The target is a GIY-YIG domain-containing protein from Deinococci.

Target sequence: MPLLARWRPLRTLPARRGREALPGVYELADEGKRLIYIGQSTRDAPNRIRQHLESSKCMKEHIRFWRYTYSRIPKAEEASEIEKYRYKHGDLPRFNRIKPTRRDGQSRYLERTTEQ

Starting binder sequence: DEALEAIKALLDAESEEEMDALAASIESPEELQRILEIFQELGENNDTDDFSDDELDRLSDAKNLVGYYYYVKFQ

Structure prediction before any mutation:
């Protein structure tokens, strides 16, 4: 499910911390306003979006819009948003595919962003 | 329900300054948390496409102001 918030152009993303530096759930969209990523931060959601713009090699070239809402429980709300998206669209958002980034022997990893 | 009355007042605010003042005036962390829970349920039970841009702005502004005051006062 999309957040109950309007898509905002990437240029409106605050460059510095302000009152919006809060925990929450955010969504990113491409130029056609198609949702491409759902994420969360337990500390500063706009900053997490800035990090994607700095470090993501593929996704950053597609990001054109953002939106965000505060959440007291951002991990749970992120999982809920991903599940609603999957229910409505039949698949995860384009860039929410999970690949294990750990190389050591972690026998389980949290799959809530990909679970059905 | 005090939380529902607070939400109605926030959404009916005539200006950003009025909405901010209303959110700032809520002293109870339990009331702020209940308001956030109602906004969460609203988001879970509705589609963004069912709202105008103006309605989305009011909803997100209200939720984020309540979230801001909850966070800075009690987190």
């Amino acid at each position: 499910m999309p957040l109950l918030a309007r898509w905002r152009p990437l240029r409106t993303l605050p460059a510095r911390r302000g009152r919006e530096a809060l925990p929450g759930v955010y969504e990113l969209a491409d130029e056609g306003k198609r949702l491409i990523y759902i994420g969360q931060s337990t500390r500063d959601a706009p900053n997490r979006i800035r990090q994607h713009l700095e470090s993501s090699k593929c996704m950053k070239e597609h990001i054109r819009f953002w939106r965000y809402t505060y959440s007291r429980i951002p991990k749970a709300e992120e999982a809920s948003e991903i599940e609603k998206y999957r229910y409505k669209h039949g698949d995860l958002p384009r860039f929410n595919r999970i690949k294990p980034t750990r190389r050591d022997g972690q026998s389980r990893y949290l799959e809530r962003t990909t679970e059905q | 329900d005090e939380a529902l009355e607070a939400i109605k007042a926030l959404l009916d605010a005539e200006s950003e300054e009025e909405m901010d003042a209303l959110a700032a005036s809520i002293e109870s962390p339990e009331e702020l948390q209940r308001i956030l829970e109602i906004f969460q349920e609203l988001g879970e039970n509705n589609d963004t496409d069912d709202f105008s841009d103006d309605e989305l702005d009011r909803l997100s502004d209200a939720k984020n102001l309540v979230g801001y005051y909850y966070y800075v006062k009690f987190q």

All structures and effects described here are computational predictions, and none has been confirmed by experiment.

Step 1 introduces Asn46→His, and predicted binding stays where it was. In this binder loop, the asparagine only grazes target Met1, and the histidine only grazes target Leu4. Binder Gln40 loses its contact with target Glu77, and binder Thr48 its hydrogen bond to the target Pro2 backbone, at no evident cost. The starting design remains the parent sequence.

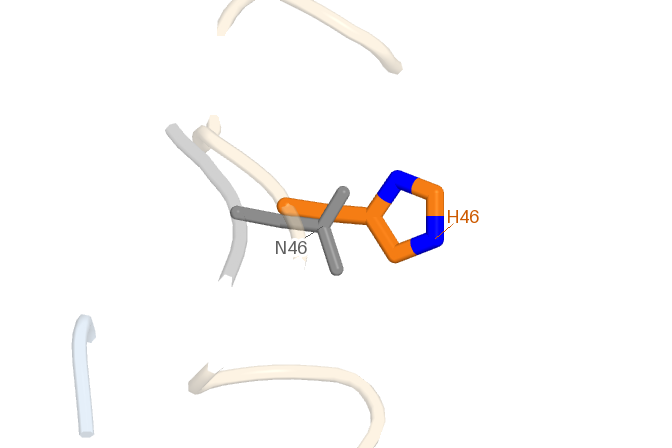
Asn46→His, with the old side chain in gray and the new in orange; target residues, blue in these close-ups, are too distant to be drawn here. Each close-up shows one of several predicted models, with close polar atoms joined by dashes; the description keeps to bonds found in a majority of the models.

Step 2, Gln40→Asn/Glu44→Lys, is computed to be equivalent to the parent sequence. Both positions lie in binder helix 3. Gln40 rests against target Glu77, which the shorter asparagine scarcely reaches. Glu44 makes a backbone hydrogen bond with target Lys84, whereas the lysine merely brushes target Met1 and Pro2. Neither original contact appears essential, and the pair is not kept.

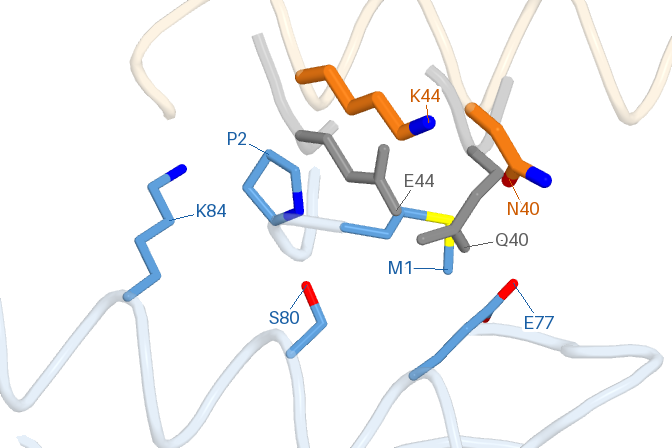
Gln40→Asn/Glu44→Lys, with target Met1, Pro2, Glu77, Ser80 and Lys84.

In step 3, Glu37→Asp is expected to leave the binder holding the target just as before. The helix 3 glutamate makes only marginal contact with target Arg72, while the aspartate forms a salt bridge with it. The charges are complementary, but the new pairing brings no clear advantage in this background, and the parent sequence stands.

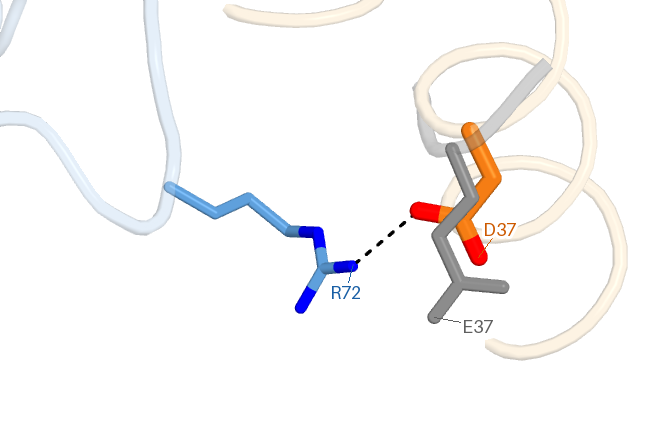
Glu37→Asp, with target Arg72.

With Gln33→Glu in step 4, predicted binding improves. Both side chains lie against target Arg72 from binder helix 3, and binder Leu42 loses its contact with target Leu4. The mutation puts a negative charge near the arginine without much change in size, but it forms no salt bridge, and the contacts do not explain the gain. Glu33 enters the parent sequence.

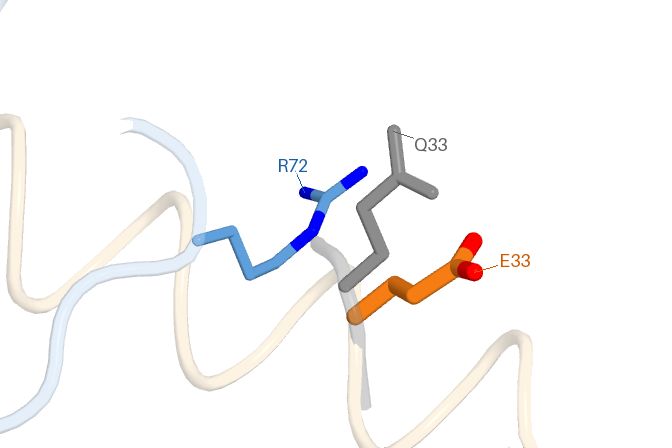
Gln33→Glu, with target Arg72.

Step 5, Glu33→Tyr, is computed to be worse than the parent sequence. The tyrosine keeps the contact with target Arg72 and adds a hydrogen bond. However, the arginine loses two other partners present in the parent model: the packing of binder Leu36 and a salt bridge from binder Glu37. The bulky ring may engage Arg72 at their expense. Glu33 is retained.

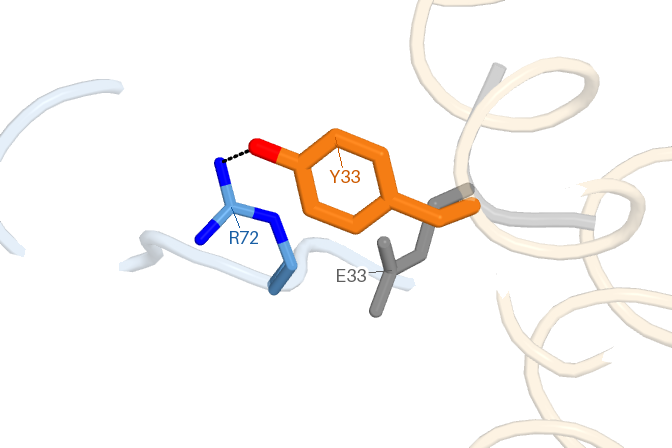
Glu33→Tyr, with target Arg72.

In step 6, Glu33→Lys leaves the modelled grip on the target about the same. The lysine still lies along target Arg72, now bringing like charges close together, and binder Leu59 gains a contact with target Leu4. Tolerance of this reversal argues against simple charge attraction as the reason glutamate is favored over glutamine. The parent sequence is unchanged.

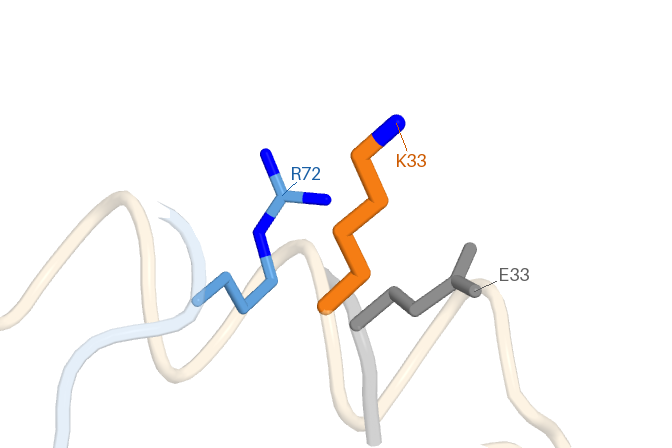
Glu33→Lys, with target Arg72.

For Asp53→Glu in step 7, predicted binding holds steady. The aspartate, in binder helix 4, sits against target Arg6, while the longer glutamate only skims target Arg6 and Lys33. The negative charge is preserved beside these basic residues, and the exact packing seems to matter little. Asp53 stays.

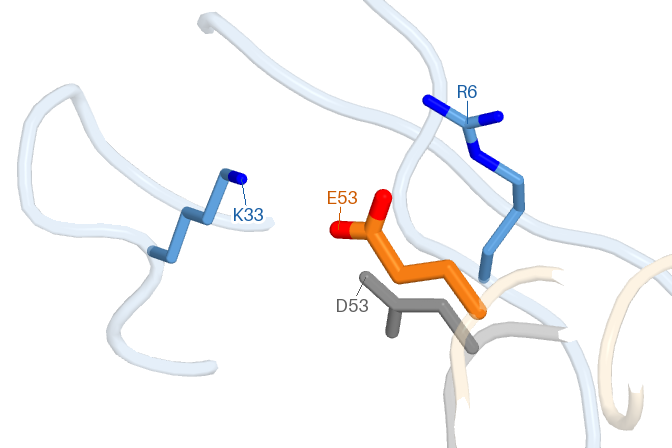
Asp53→Glu, with target Arg6 and Lys33.

Step 8, Leu56→Gln, comes out below the parent sequence in predicted binding. From binder helix 4, the leucine spans target Leu4, Ala5 and Arg6. Glutamine retains only Arg6, and binder Phe51 also loses its contact with target Leu4. A polar amide is probably a poor substitute in the nonpolar cluster around this N-terminal stretch of the target. The mutation is discarded.

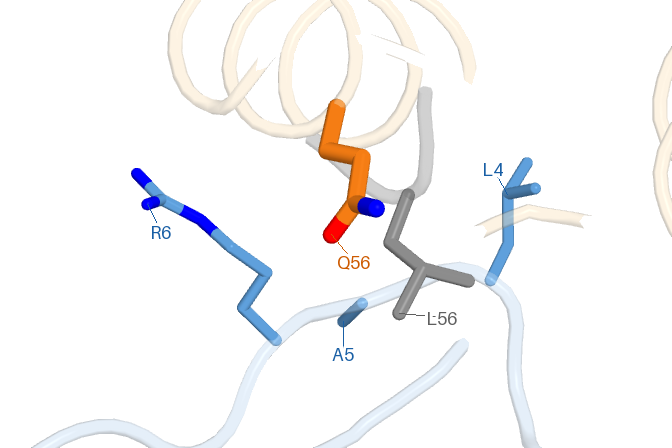
Leu56→Gln, with target Leu4, Ala5 and Arg6.

In step 9, Glu37→Asp, now in the Glu33 background, is expected to make the binder hold the target more tightly. Here both glutamate and aspartate form a salt bridge with target Arg72, so the contacts alone do not explain the difference. The shorter side chain may hold that pairing with less flexibility. Since the same mutation is neutral in step 3, its value appears to depend on context. Asp37 joins the parent sequence.

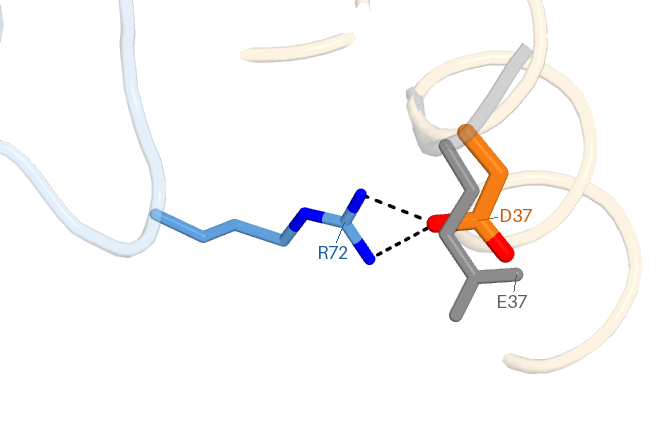
Glu37→Asp in the Glu33 background, with target Arg72.

With Leu36→Tyr in step 10, predicted binding falls sharply. The helix 3 leucine nestles against target Tyr70 and Arg72. Tyrosine keeps both, reaches target Ser71 and hydrogen-bonds to target Glu77, while binder Glu33 gains a salt bridge with Arg72. Elsewhere, binder Asp47 loses a salt bridge with target Lys88, and binder Lys63 loses contact with target Thr69. Despite its added contacts, the larger ring may disturb how the two proteins seat together. Leu36 is retained.

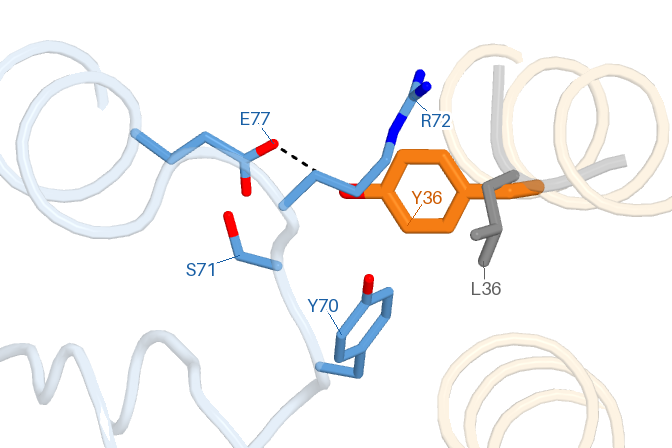
Leu36→Tyr, with target Tyr70, Ser71, Arg72 and Glu77.

Step 11, Leu56→Ile, is computed to bind less well than the parent sequence. Isoleucine keeps target Ala5 and Arg6 but, like glutamine, misses target Leu4. Binder Thr48 also loses its hydrogen bond to the target Leu3 backbone, and binder Ser60 and Lys63 come away from target Ala5 and Thr69, respectively. Hydrophobicity alone seems insufficient, and leucine's shape may be what allows it to reach Leu4. Leu56 stays.

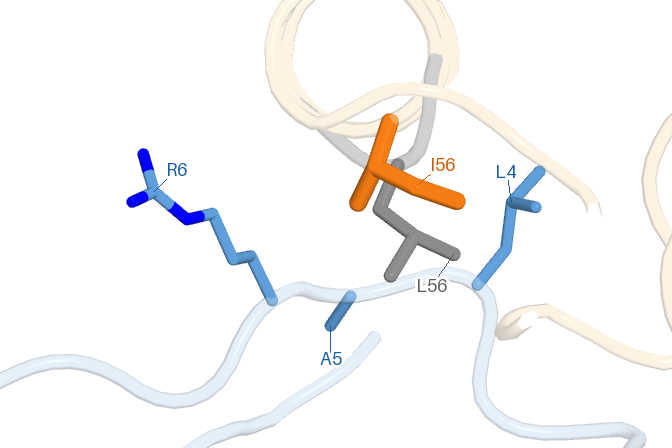
Leu56→Ile, with target Leu4, Ala5 and Arg6.

In step 12, Leu36→Gln greatly loosens the modelled hold on the target. Glutamine exchanges the leucine's packing against target Tyr70 and Arg72 for a hydrogen bond to the arginine. New contacts from binder Glu33, Gln40 and Gly43, to target Arg72, Glu77 and Met1 respectively, do not compensate. Together with the tyrosine result, this suggests that a close nonpolar fit matters more here than hydrogen bonding. The mutation is dropped.

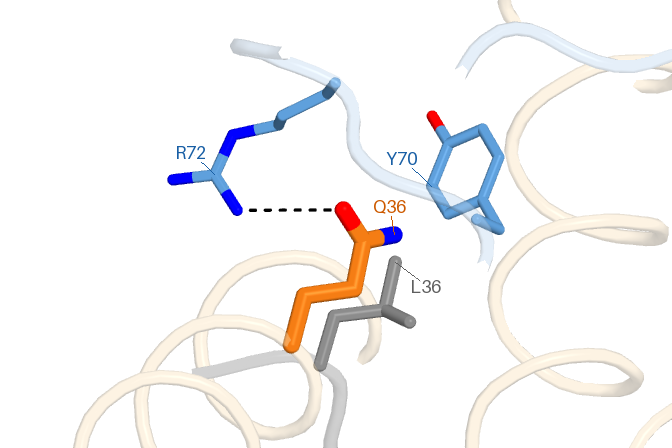
Leu36→Gln, with target Tyr70 and Arg72.

When Asn46→His is applied to the current parent sequence in step 13, predicted binding does not move appreciably. The asparagine lightly touches target Met1 and Pro2, and the histidine is just as loosely associated with target Met1 and Leu4. As in step 1, this loop side chain seems too peripheral for the exchange to matter. Asn46 remains.

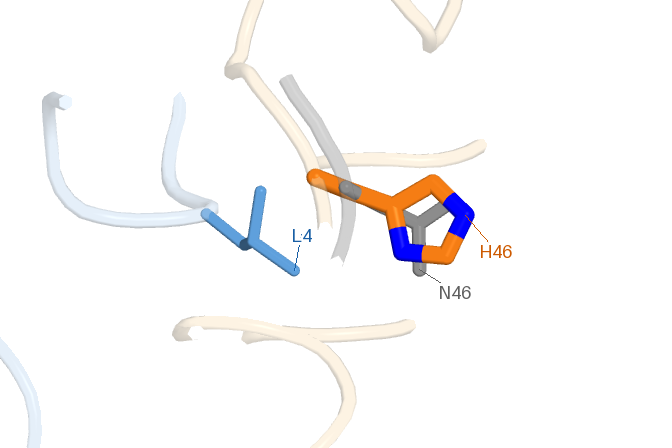
Asn46→His in the Glu33/Asp37 background, with target Leu4.

Step 14, Thr48→Pro, is computed to outperform the parent sequence. The threonine, in the loop between binder helices 3 and 4, hydrogen-bonds to the backbone of target Leu3. Proline gives up that bond and instead presses against target Leu3 and Leu4, while binder Asn46 also settles against Leu4. The nonpolar ring suits these leucines, and its restricted backbone may steady the loop. Pro48 is carried forward.

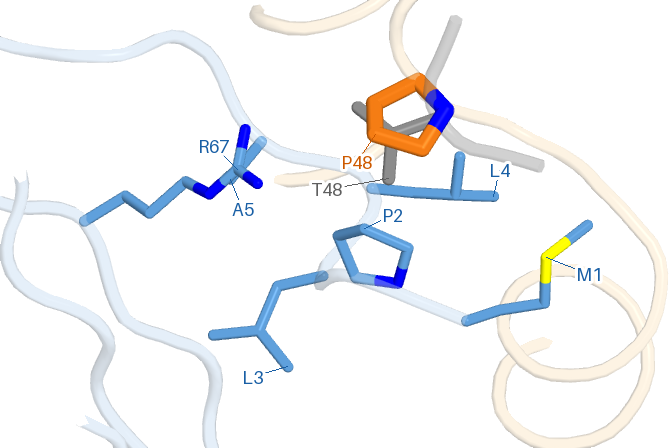
Thr48→Pro, with target Met1, Pro2, Leu3, Leu4, Ala5 and Arg67.

In step 15, Gln40→Asp/Asp47→Gly tightens the predicted association. Gln40 is only just in contact with target Arg72 and Glu77, whereas Asp40 forms a salt bridge with the arginine, though it lies near the like-charged glutamate. Loop position 47 makes only glancing contacts as either residue.

Further away, binder Glu44 gains a salt bridge with target Lys84 while approaching the acidic target Glu81, and binder Lys63 gains a hydrogen bond to the target Tyr70 backbone. Packing is lost between binder Pro48, Lys63 and Tyr71 and target Leu4, Thr69 and Tyr70, respectively. The new salt bridges and a more flexible loop could each contribute, but the two mutations cannot be credited separately. Both enter the parent sequence.

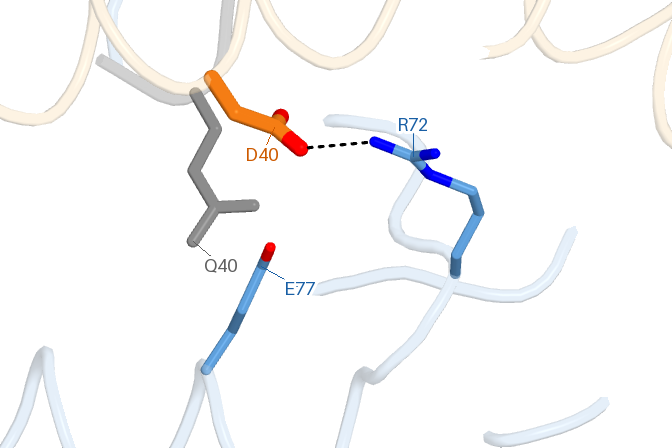
Gln40→Asp, with target Arg72 and Glu77.

For Leu42→Trp in step 16, predicted binding is essentially unchanged. The helix 3 leucine lies against target Leu4, which the tryptophan hardly reaches despite its size. This contact appears dispensable, perhaps because other binder residues also cover Leu4. Leu42 is kept.

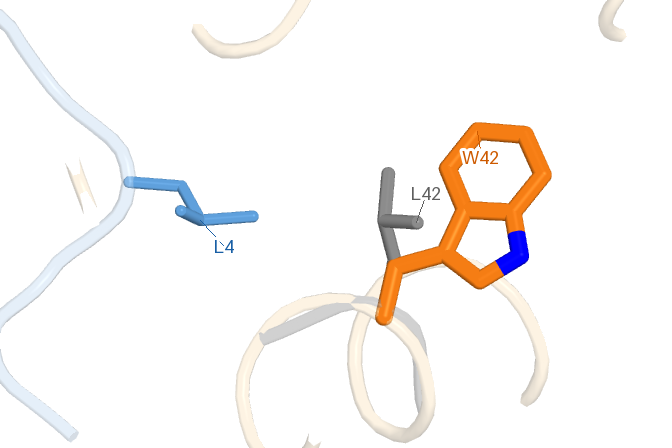
Leu42→Trp, with target Leu4.

Step 17, Lys63→Tyr, is modelled as a weaker binder than the parent sequence. From helix 4, the lysine hydrogen-bonds to target Thr69 and the target Tyr70 backbone. Tyrosine loses both bonds, instead leaning on target Tyr70 and Met1 and bonding to the Met1 backbone. Binder Phe39 and Asp40 also pick up Met1, and binder Glu33 pairs with target Arg72, while binder Pro48 leaves target Pro2. Contacts with the presumably mobile terminus may be worth less than hydrogen bonds to the target strand. Lys63 stays.

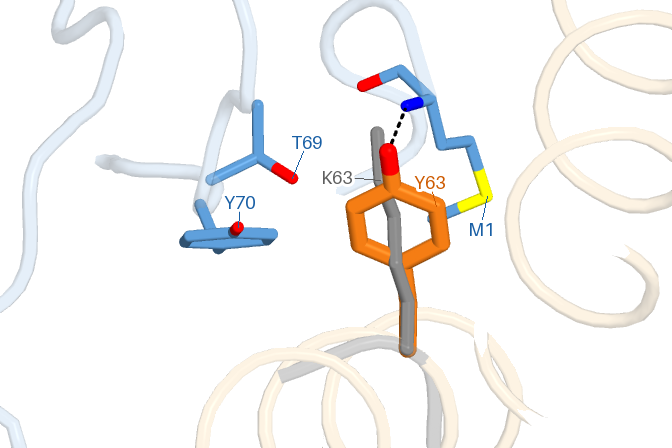
Lys63→Tyr, with target Met1, Thr69 and Tyr70.

In step 18, Leu36→Met is expected to make the binder hold the target less tightly. Methionine preserves the contacts with target Tyr70 and Arg72, but binder Lys63 loses its hydrogen bond to the target Tyr70 backbone. The penalty is smaller than for tyrosine or glutamine, consistent with a site that prefers an aliphatic side chain and is best fitted by branched leucine. The parent sequence stands.

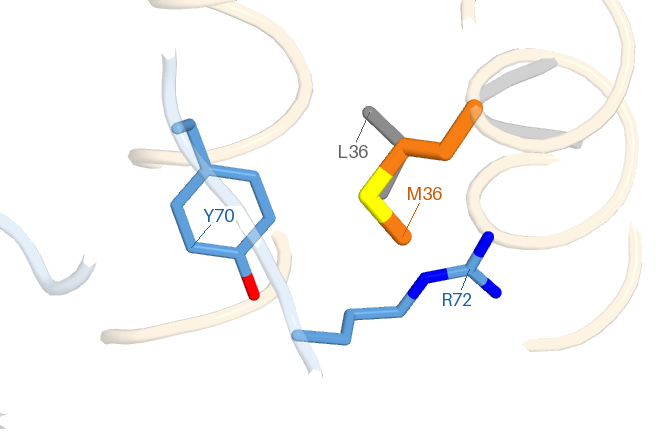
Leu36→Met, with target Tyr70 and Arg72.

With Leu36→Lys/Tyr70→Asn in step 19, both in the binder, predicted binding drops steeply. In the parent sequence, Leu36 contacts target Tyr70 and Arg72, and the binder's own Tyr70, in helix 4, lies against that same arginine. The double mutant cannot be placed reliably on the target, so its contacts are unknown. Losing two packing partners of Arg72 and adding a positive charge nearby are plausible causes, but the share of each mutation is unresolved. Neither is kept.

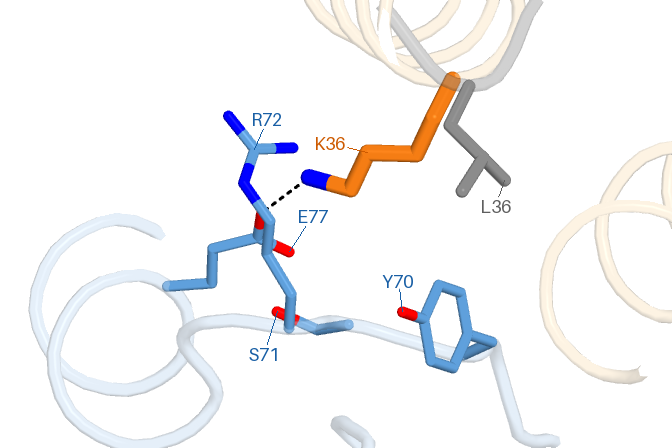
Leu36→Lys, with target Tyr70, Ser71, Arg72 and Glu77.

The best design overall is the one from step 15, carrying Gln33→Glu/Glu37→Asp/Gln40→Asp/Asp47→Gly/Thr48→Pro. It is predicted to bind far better than the starting design, and its interface is modelled with confidence.

Final binder sequence: DEALEAIKALLDAESEEEMDALAASIESPEELERILDIFDELGENNGPDDFSDDELDRLSDAKNLVGYYYYVKFQ

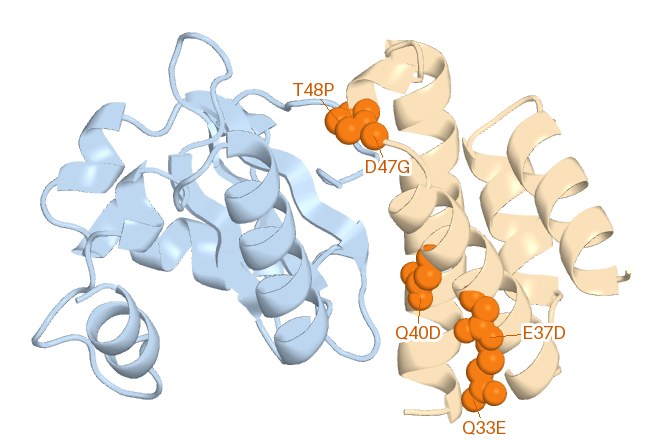
The final complex, with the target in pale blue, the binder in pale orange and the side chains that differ from the start as orange spheres.

The predictions favor a binder that engages two main regions of this target. At target Thr69, Tyr70 and Arg72, they favor leucine at binder position 36, short acidic side chains at 37 and 40 (the latter adopted together with Gly47), and a lysine at 63 that hydrogen-bonds to the strand. Glutamate does well at binder position 33, although lysine is comparable. At the target's N-terminal stretch, from Pro2 to Arg6, they favor leucine at binder position 56 and proline at 48.

Other binder contacts in the final model are not varied here, so their optimal side chains remain open. Asp20 and Asp57 form salt bridges with target Arg19 and Arg6, Phe51 meets target Leu4, and Asn64 bonds to the target Tyr70 backbone. Binder Tyr68, Tyr69 and Tyr71 cover target Arg19, Leu22 and Pro23.

The substitutions tried at binder positions 42, 46 and 53 make little predicted difference. The predictions disfavor tyrosine at 33, 36 or 63, glutamine at 36 or 56, and even the conservative replacements Leu36→Met and Leu56→Ile. Above all, they favor preserving the fit of these two leucines over adding hydrogen bonds or bulk.